User: The target is a bacterial HEPN domain-containing protein: MPDIDAARLFLTAGQRDLQALGNMLDAQAFPLEIFGFHAQQAVEKCLKSRLALAGREIPRSHNIRHLIVLLEEAGITADNLWDLVSLTAFAVQFRYESFEALDDDLDRPALFARIQGLVASCEGLLGE
The starting design is an 88-residue minibinder: DDLLELLLDFDFEFFDFDTDSIEKFISLFEDLSKENSKEAFKIAFKIFLFAHNYFDNKDNEFPDDDEYDLYYQLEELYFDFTDNIPKQ

Modelled complex:
Amino acid sequence: MPDIDAARLFLTAGQRDLQALGNMLDAQAFPLEIFGFHAQQAVEKCLKSRLALAGREIPRSHNIRHLIVLLEEAGITADNLWDLVSLTAFAVQFRYESFEALDDDLDRPALFARIQGLVASCEGLLGE
Amino acid sequence: DDLLELLLDFDFEFFDFDTDSIEKFISLFEDLSKENSKEAFKIAFKIFLFAHNYFDNKDNEFPDDDEYDLYYQLEELYFDFTDNIPKQ
Repeated sequence: MPDIDAARLFLTAGQRDLQALGNMLDAQAFPLEIFGFHAQQAVEKCLKSRLALAGREIPRSHNIRHLIVLLEEAGITADNLWDLVSLTAFAVQFRYESFEALDDDLDRPALFARIQGLVASCEGLLGE
Repeated sequence: DDLLELLLDFDFEFFDFDTDSIEKFISLFEDLSKENSKEAFKIAFKIFLFAHNYFDNKDNEFPDDDEYDLYYQLEELYFDFTDNIPKQ
């Protein structure tokens, strides 16, 4: 049974992470680990929102690959999400480790736009 | 400086995560937000991340609704901080 209330709660949380990402595009002002944390959280929340709409149990997982597999098991097309799996690296396992400036190669505006599209897709599913 | 390094490398296992500890974090957040520096924001993120991971990794239920209410206050303060992006 779809859990619309849970889906909306996850989406609202993901929207807040997305807003924070939009404020952190300047790599000189914000280290990669902070930007990456919110990017991972935004994607995770969106995938959990979709799982709630599918009436699935929501795992405690931060693993984006795991969430994508669960979506596919629920019959939800997720082929275009596999490029986001690498964001799992910013989850809990990198919490207090070295957060070096490896983000010179990361295109933050492009990733922000990608995640903005994911959030918009979730908004559409909830009639927003 | 040496104080920033201490906070950044501090082992938060020393703090029991309870109502008193969360209230102290909330008070520190207010001071950090007033400073509005890159260092203050990094410390704020570290405190938020510690609290976030604590509640995320807790295996048992949180029987104390006051702790949840205080965590949500801390979370709101952190996200408000992100809306006022430091220029340095």
Where do they meet?

Reply: Binder helix 3 lies against a largely hydrophobic patch that includes target M24, F30, I34 and F37. Helix 4 shares that patch and reaches the polar target residues R16, Q19, N23 and H38. All structures and binding outcomes here are computed, not measured.

User: What do the binder mutations K42G and I85E do?

Reply: K42 in helix 3 rests on target P31, and I85 in helix 4 on target F30. The pair is predicted to weaken binding. Neither replacement keeps a steady contact, so lost nonpolar packing is a likely cause.

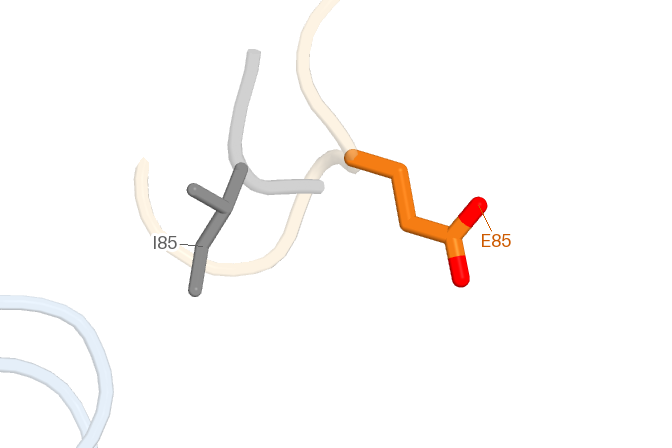
I85E, with the old binder laid onto the new pose, the old side chain gray and the new orange; target residues, elsewhere blue, are too distant to draw. In every panel, a dashed line is a polar contact in that particular model; the text goes by what most predictions agree on, which may be fewer bonds.

User: What about F45E with L49M?

Reply: Both helix 3 residues touch target F37, and F45 also meets target I34. Predicted affinity is far lower. No reliable pose emerges, perhaps because glutamate brings a charge into a hydrophobic patch.

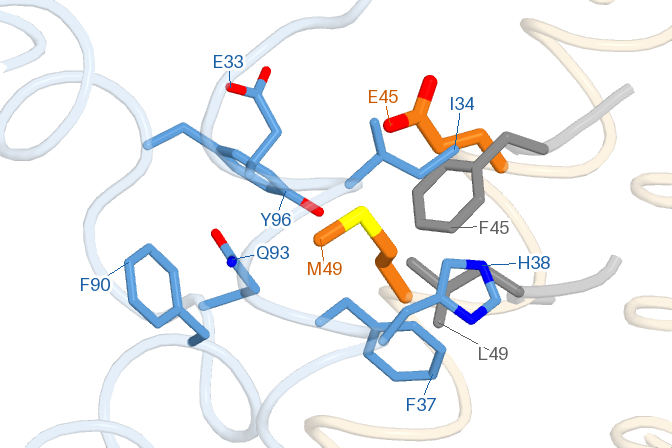
F45E and L49M near target I34 and F37.

User: And K42V with H52Y?

Reply: K42 touches target P31, and H52 in helix 3 touches target F37. Predicted binding is about the same, so the start remains the working design. Valine keeps its contact, while tyrosine adds hydrogen bonds to target Q41 and H62 without evident benefit.

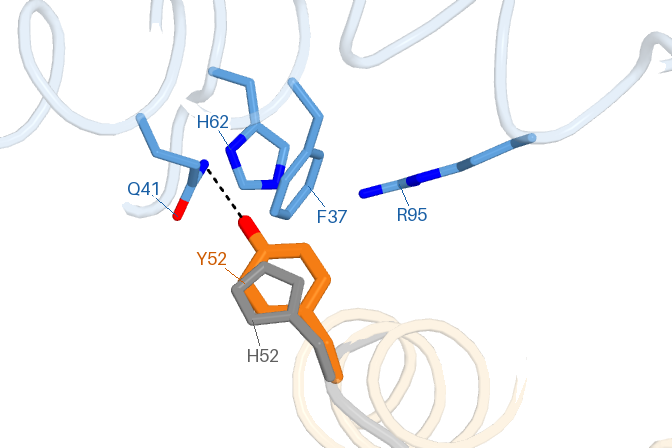
H52Y with target F37, Q41 and H62.

User: How does L49Y with P86A fare?

Reply: L49 sits on target F37, while P86 in helix 4 grazes target F30. This variant is predicted to bind more tightly and becomes the working design. Y49 spans target F37 and F94, and A86 meets target N23. Broader aromatic packing or a more regular helix without proline could be responsible.

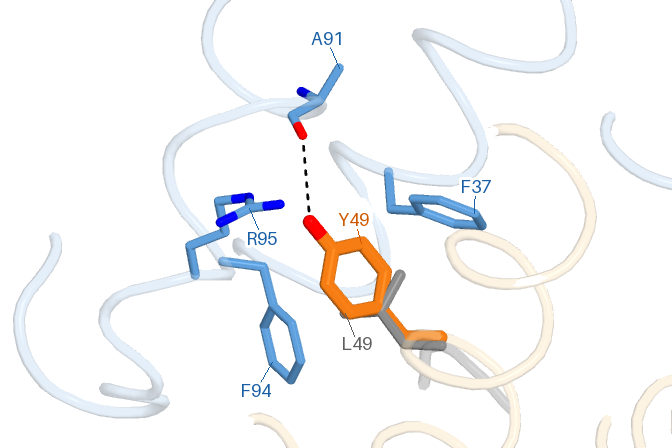
L49Y beside target F37, A91 and F94.

User: What follows from F12Q and F41Y?

Reply: Loop residue F12 has no steady partner, whereas F41 in helix 3 nestles among target M24, F30 and I34. The mutations are predicted to destabilize the complex. Q12 brushes target R95, Y41 loses target I34, and helix 4 sheds some packing. The added hydroxyl may fit this nonpolar spot poorly.

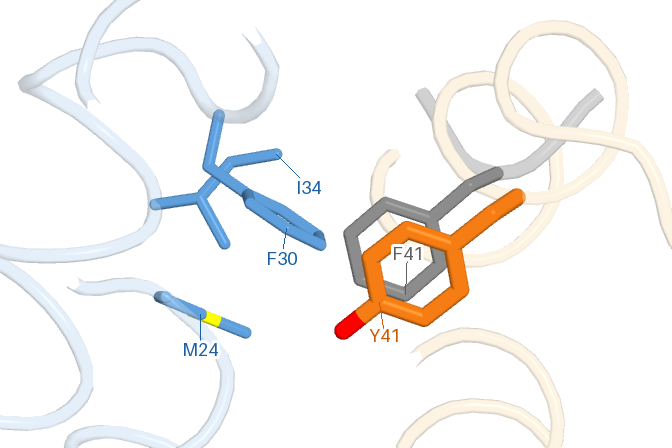
F41Y among target M24, F30 and I34.

User: What about K46A and F79P?

Reply: K46 in helix 3 has no steady contact in the working design, but F79 in helix 4 lies against target R16, D17, A20 and H38. The variant is expected to be a much weaker binder. Its placement is uncertain; proline probably disrupts the helix as well as removing the aromatic ring.

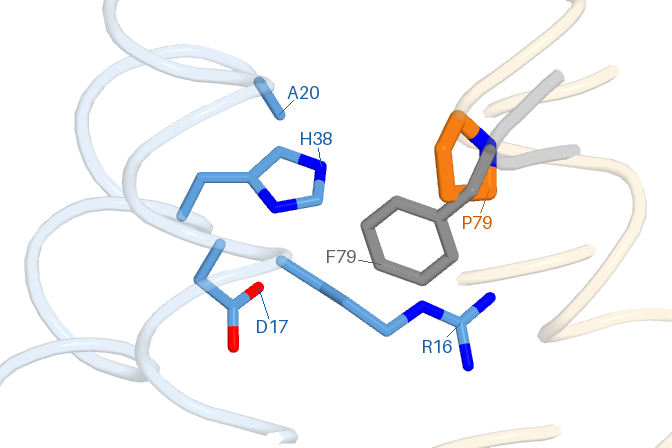
F79P with target R16, D17, A20 and H38.

User: And Y49V with N57Q?

Reply: Y49 touches target F37 and F94, and loop residue N57 has no stable partner. Predicted affinity hardly moves, and neither mutation is kept. V49 meets target F37 and Y96, while Q57 skims target R60. A smaller hydrophobic residue seems workable at 49.

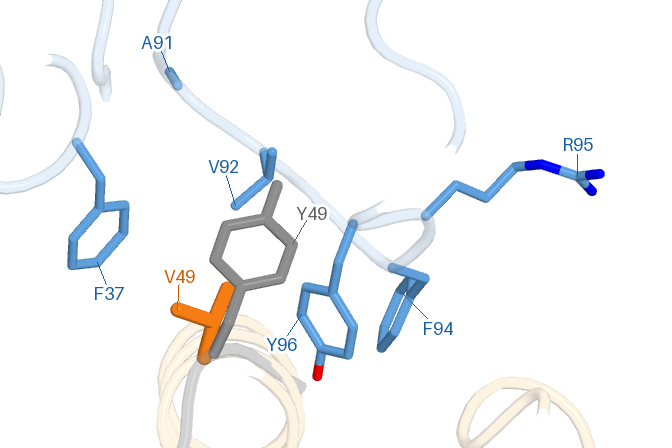
Y49V near target F37, F94 and Y96.

User: What happens with Y78W and F79Q?

Reply: Y78 in helix 4 packs against target H38 and hydrogen-bonds to it, beside F79's contacts around target R16. The pair is predicted to weaken binding greatly. No dependable pose remains, and either mutation could have spoiled the fit.

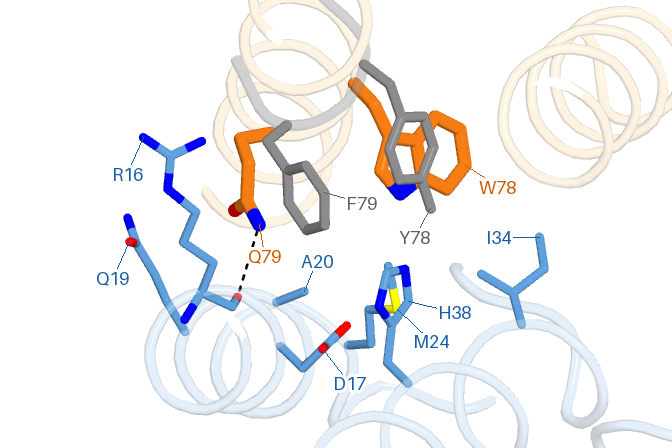
Y78W and F79Q near target R16, A20 and H38.

User: How about F41S with H52Y?

Reply: F41 contacts target M24, F30 and I34, and H52 contacts target F37. Predicted affinity is essentially unchanged, so the working design stays. S41 still touches target F30 and hydrogen-bonds to the target A29 backbone, while Y52 bonds to target Q41 and H62. These bonds may offset the lost packing.

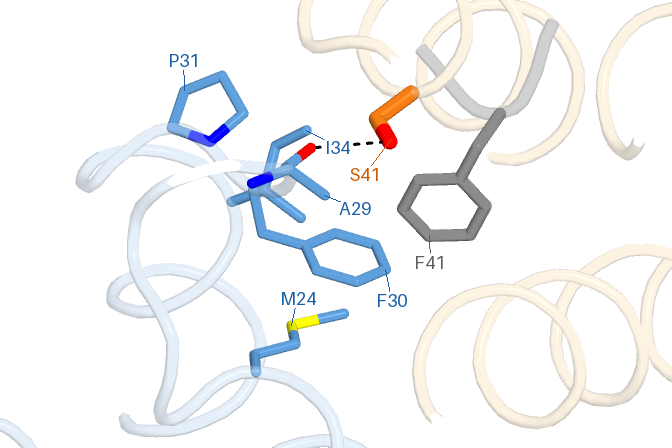
F41S with target M24, A29, F30 and I34.

User: And E13M with K42E?

Reply: Loop residue E13 forms a salt bridge with target R95, and K42 touches target P31. The complex is predicted to be about as stable, and neither mutation carries forward. M13 trades the bridge for packing and a backbone hydrogen bond with target Y96. E42 touches target P31 and F99, suggesting that 42 needs no positive charge.

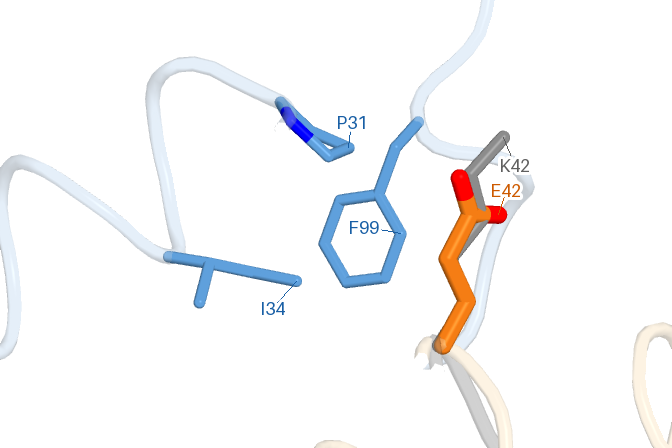
K42E beside target P31 and F99.

User: What do E13Q and F79W do?

Reply: E13 pairs with target R95, and F79 covers target R16, D17, A20 and H38. Predicted affinity is much lower. Tryptophan keeps those partners, but Q13 loses its bridge, and target R16 switches from binder E75 to E76. Since the E13M variant tolerates losing the bridge, the bulkier ring is the likelier cause.

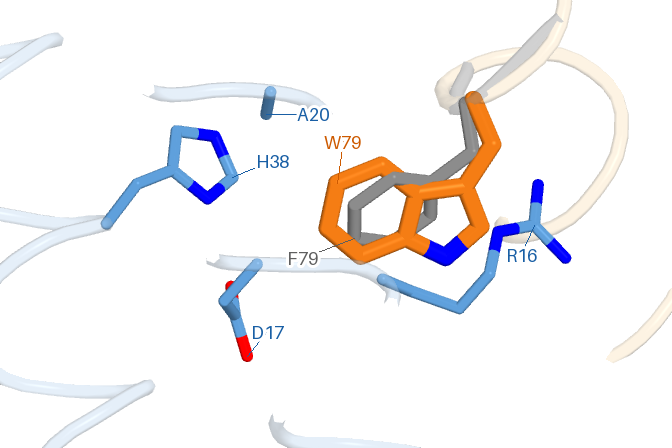
F79W against target R16, D17, A20 and H38.

User: What about Y78I with I85F?

Reply: Y78 hydrogen-bonds to target H38, and I85 leans on target F30. This variant is predicted to bind far more weakly. It cannot be placed reliably, possibly through loss of that bond or crowding at 85.

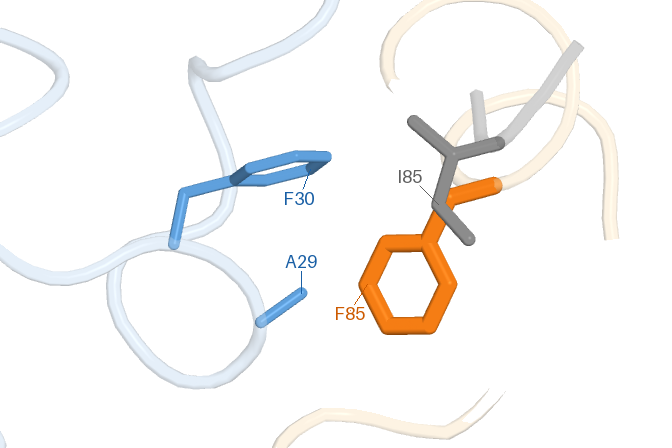
I85F near target A29 and F30.

User: And K46Y with F79Q?

Reply: K46 lacks a steady partner, while F79 spans target R16, D17, A20 and H38. The pair is predicted to destabilize the complex severely. Y46 gains target E33 and Y96, but Q79 retains only target R16. Glutamine apparently cannot replace the ring's broad surface.

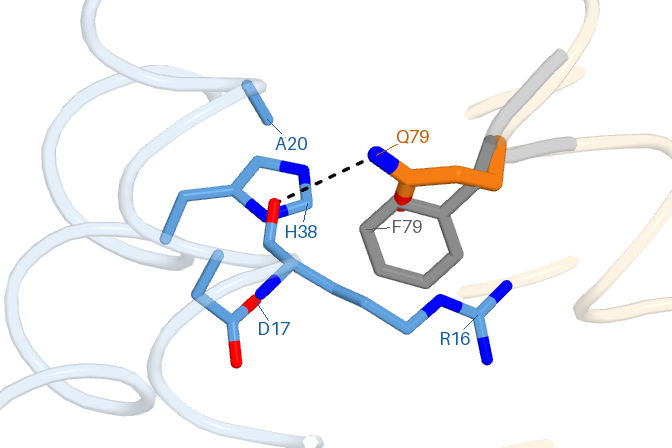
F79Q with target R16, D17, A20 and H38.

User: How does K46L with Y78A fare?

Reply: K46 holds nothing steadily, and Y78 engages target H38. A far weaker binder is expected. There is no trustworthy pose, as with the other Y78 replacements, which implicates the tyrosine, though it never changes alone.

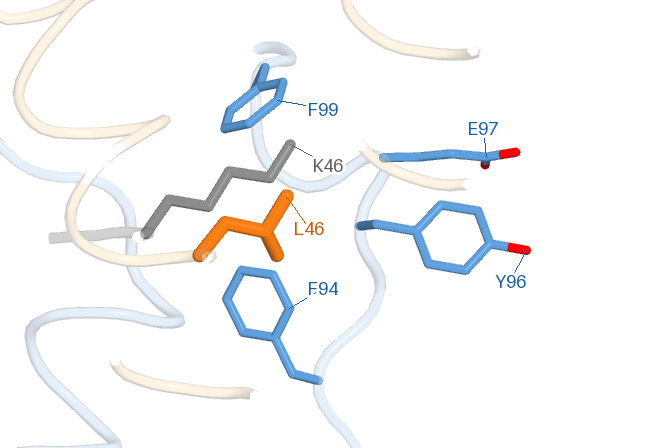
K46L near target F94, Y96 and F99.

User: What about N53R and N57D?

Reply: Neither N53 in helix 3 nor N57 in the following loop steadily touches the target. The mutations are predicted to strengthen binding, and both join the working design. The new residues also lack steady partners, so contacts do not explain the gain.

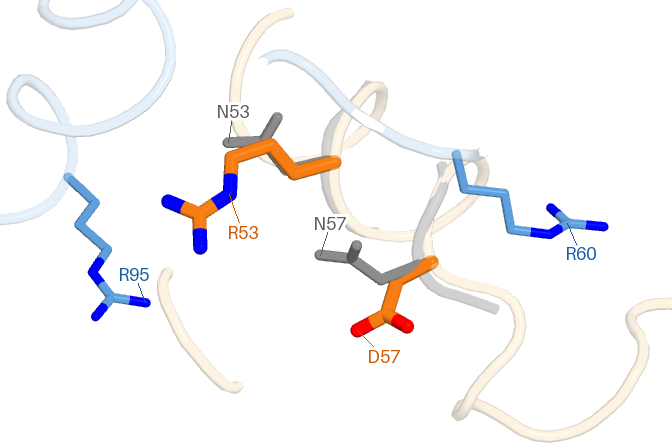
N53R and N57D with target R60 and R95.

User: And F50Q with A86T?

Reply: F50 in helix 3 rests on target F94, and A86 on target N23. Predicted affinity is lower. T86 adds target F30, but Q50 disengages, and the lost aromatic packing may outweigh that addition.

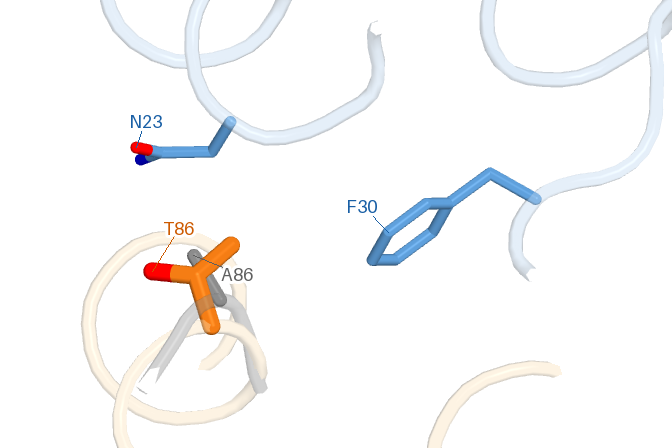
A86T beside target N23 and F30.

User: What do R53N and E75Q do?

Reply: R53 has no steady contact, while E75 in helix 4 forms a salt bridge with target R16. The variant is predicted to bind more weakly. N53 has no partner either, and neutral Q75 only grazes that arginine. Losing the charge pair is a plausible cause, though reverting 53 may contribute.

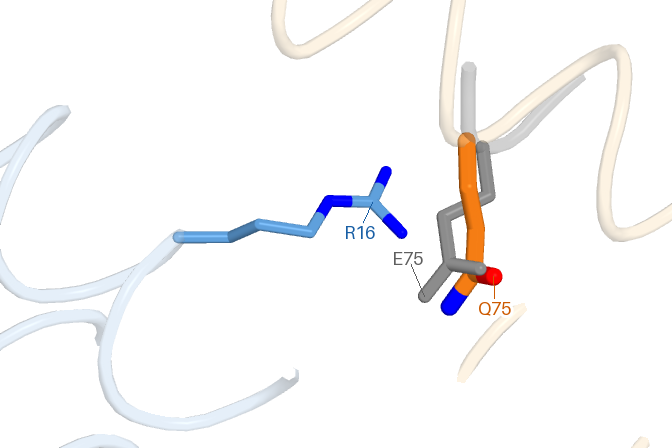
E75Q next to target R16.

User: How about K38L with D56N?

Reply: In helix 3, K38 touches target A29, and D56 hydrogen-bonds to target H62. The pair is predicted to stabilize the complex and enters the working design. L38 covers target A29 and F30, N56 makes a backbone hydrogen bond with target R60, and binder Y49 gains bonds to the backbone of target Q93 and F94. Leucine plausibly suits the nonpolar patch, but either mutation could account for the gain.

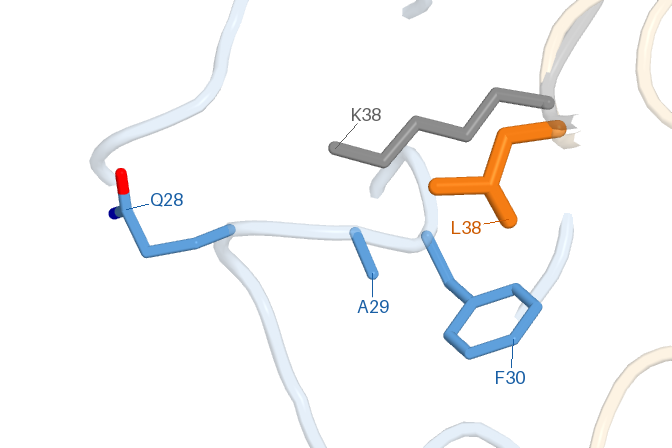
K38L with target Q28, A29 and F30.

User: And R53K with F79Q?

Reply: R53 now brushes target A91 and V92, and F79 contacts target R16, D17 and H38. Predicted affinity is far lower. K53 skims target V92, Q79 keeps only target R16, and binder T82 and D83 lose hydrogen bonds. New salt bridges to target R16 apparently cannot make up for the missing ring.

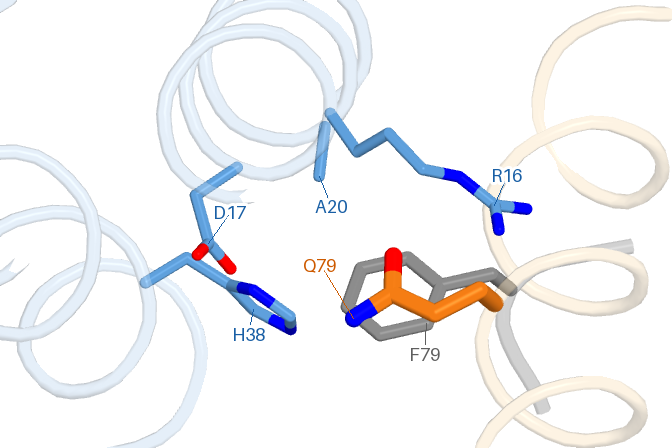
F79Q near target R16, D17, A20 and H38.

User: Which design is best overall?

Reply: It carries K38L, L49Y, N53R, D56N, N57D and P86A, and is predicted to bind far more tightly than the start: DDLLELLLDFDFEFFDFDTDSIEKFISLFEDLSKENSLEAFKIAFKIFYFAHRYFNDKDNEFPDDDEYDLYYQLEELYFDFTDNIAKQ

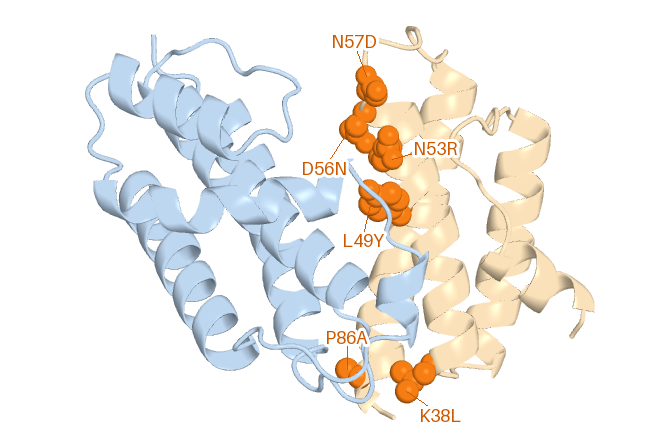
The final complex, with the target pale blue, the binder pale orange and side chains that differ from the start as orange spheres.

User: What does this target want from a binder?

Reply: The predictions favor a hydrophobic face on binder helix 3, with L38, F41, F45, Y49 and F50 covering target F30, I34, F37 and F94. On helix 4, they favor tyrosine at 78 for target H38, phenylalanine at 79, an acid at 75 for target R16, and isoleucine at 85 for target F30. Binder T82 and D83 supply hydrogen bonds around target Q19 and N23.

Position 42 appears to accept valine or glutamate, and 52 tyrosine. The predictions disfavor replacing Y78 or F79, even with a larger aromatic, putting a charge at 45 or 85, and removing the side chain at 42. Because the mutations come in pairs, each of these preferences remains an inference.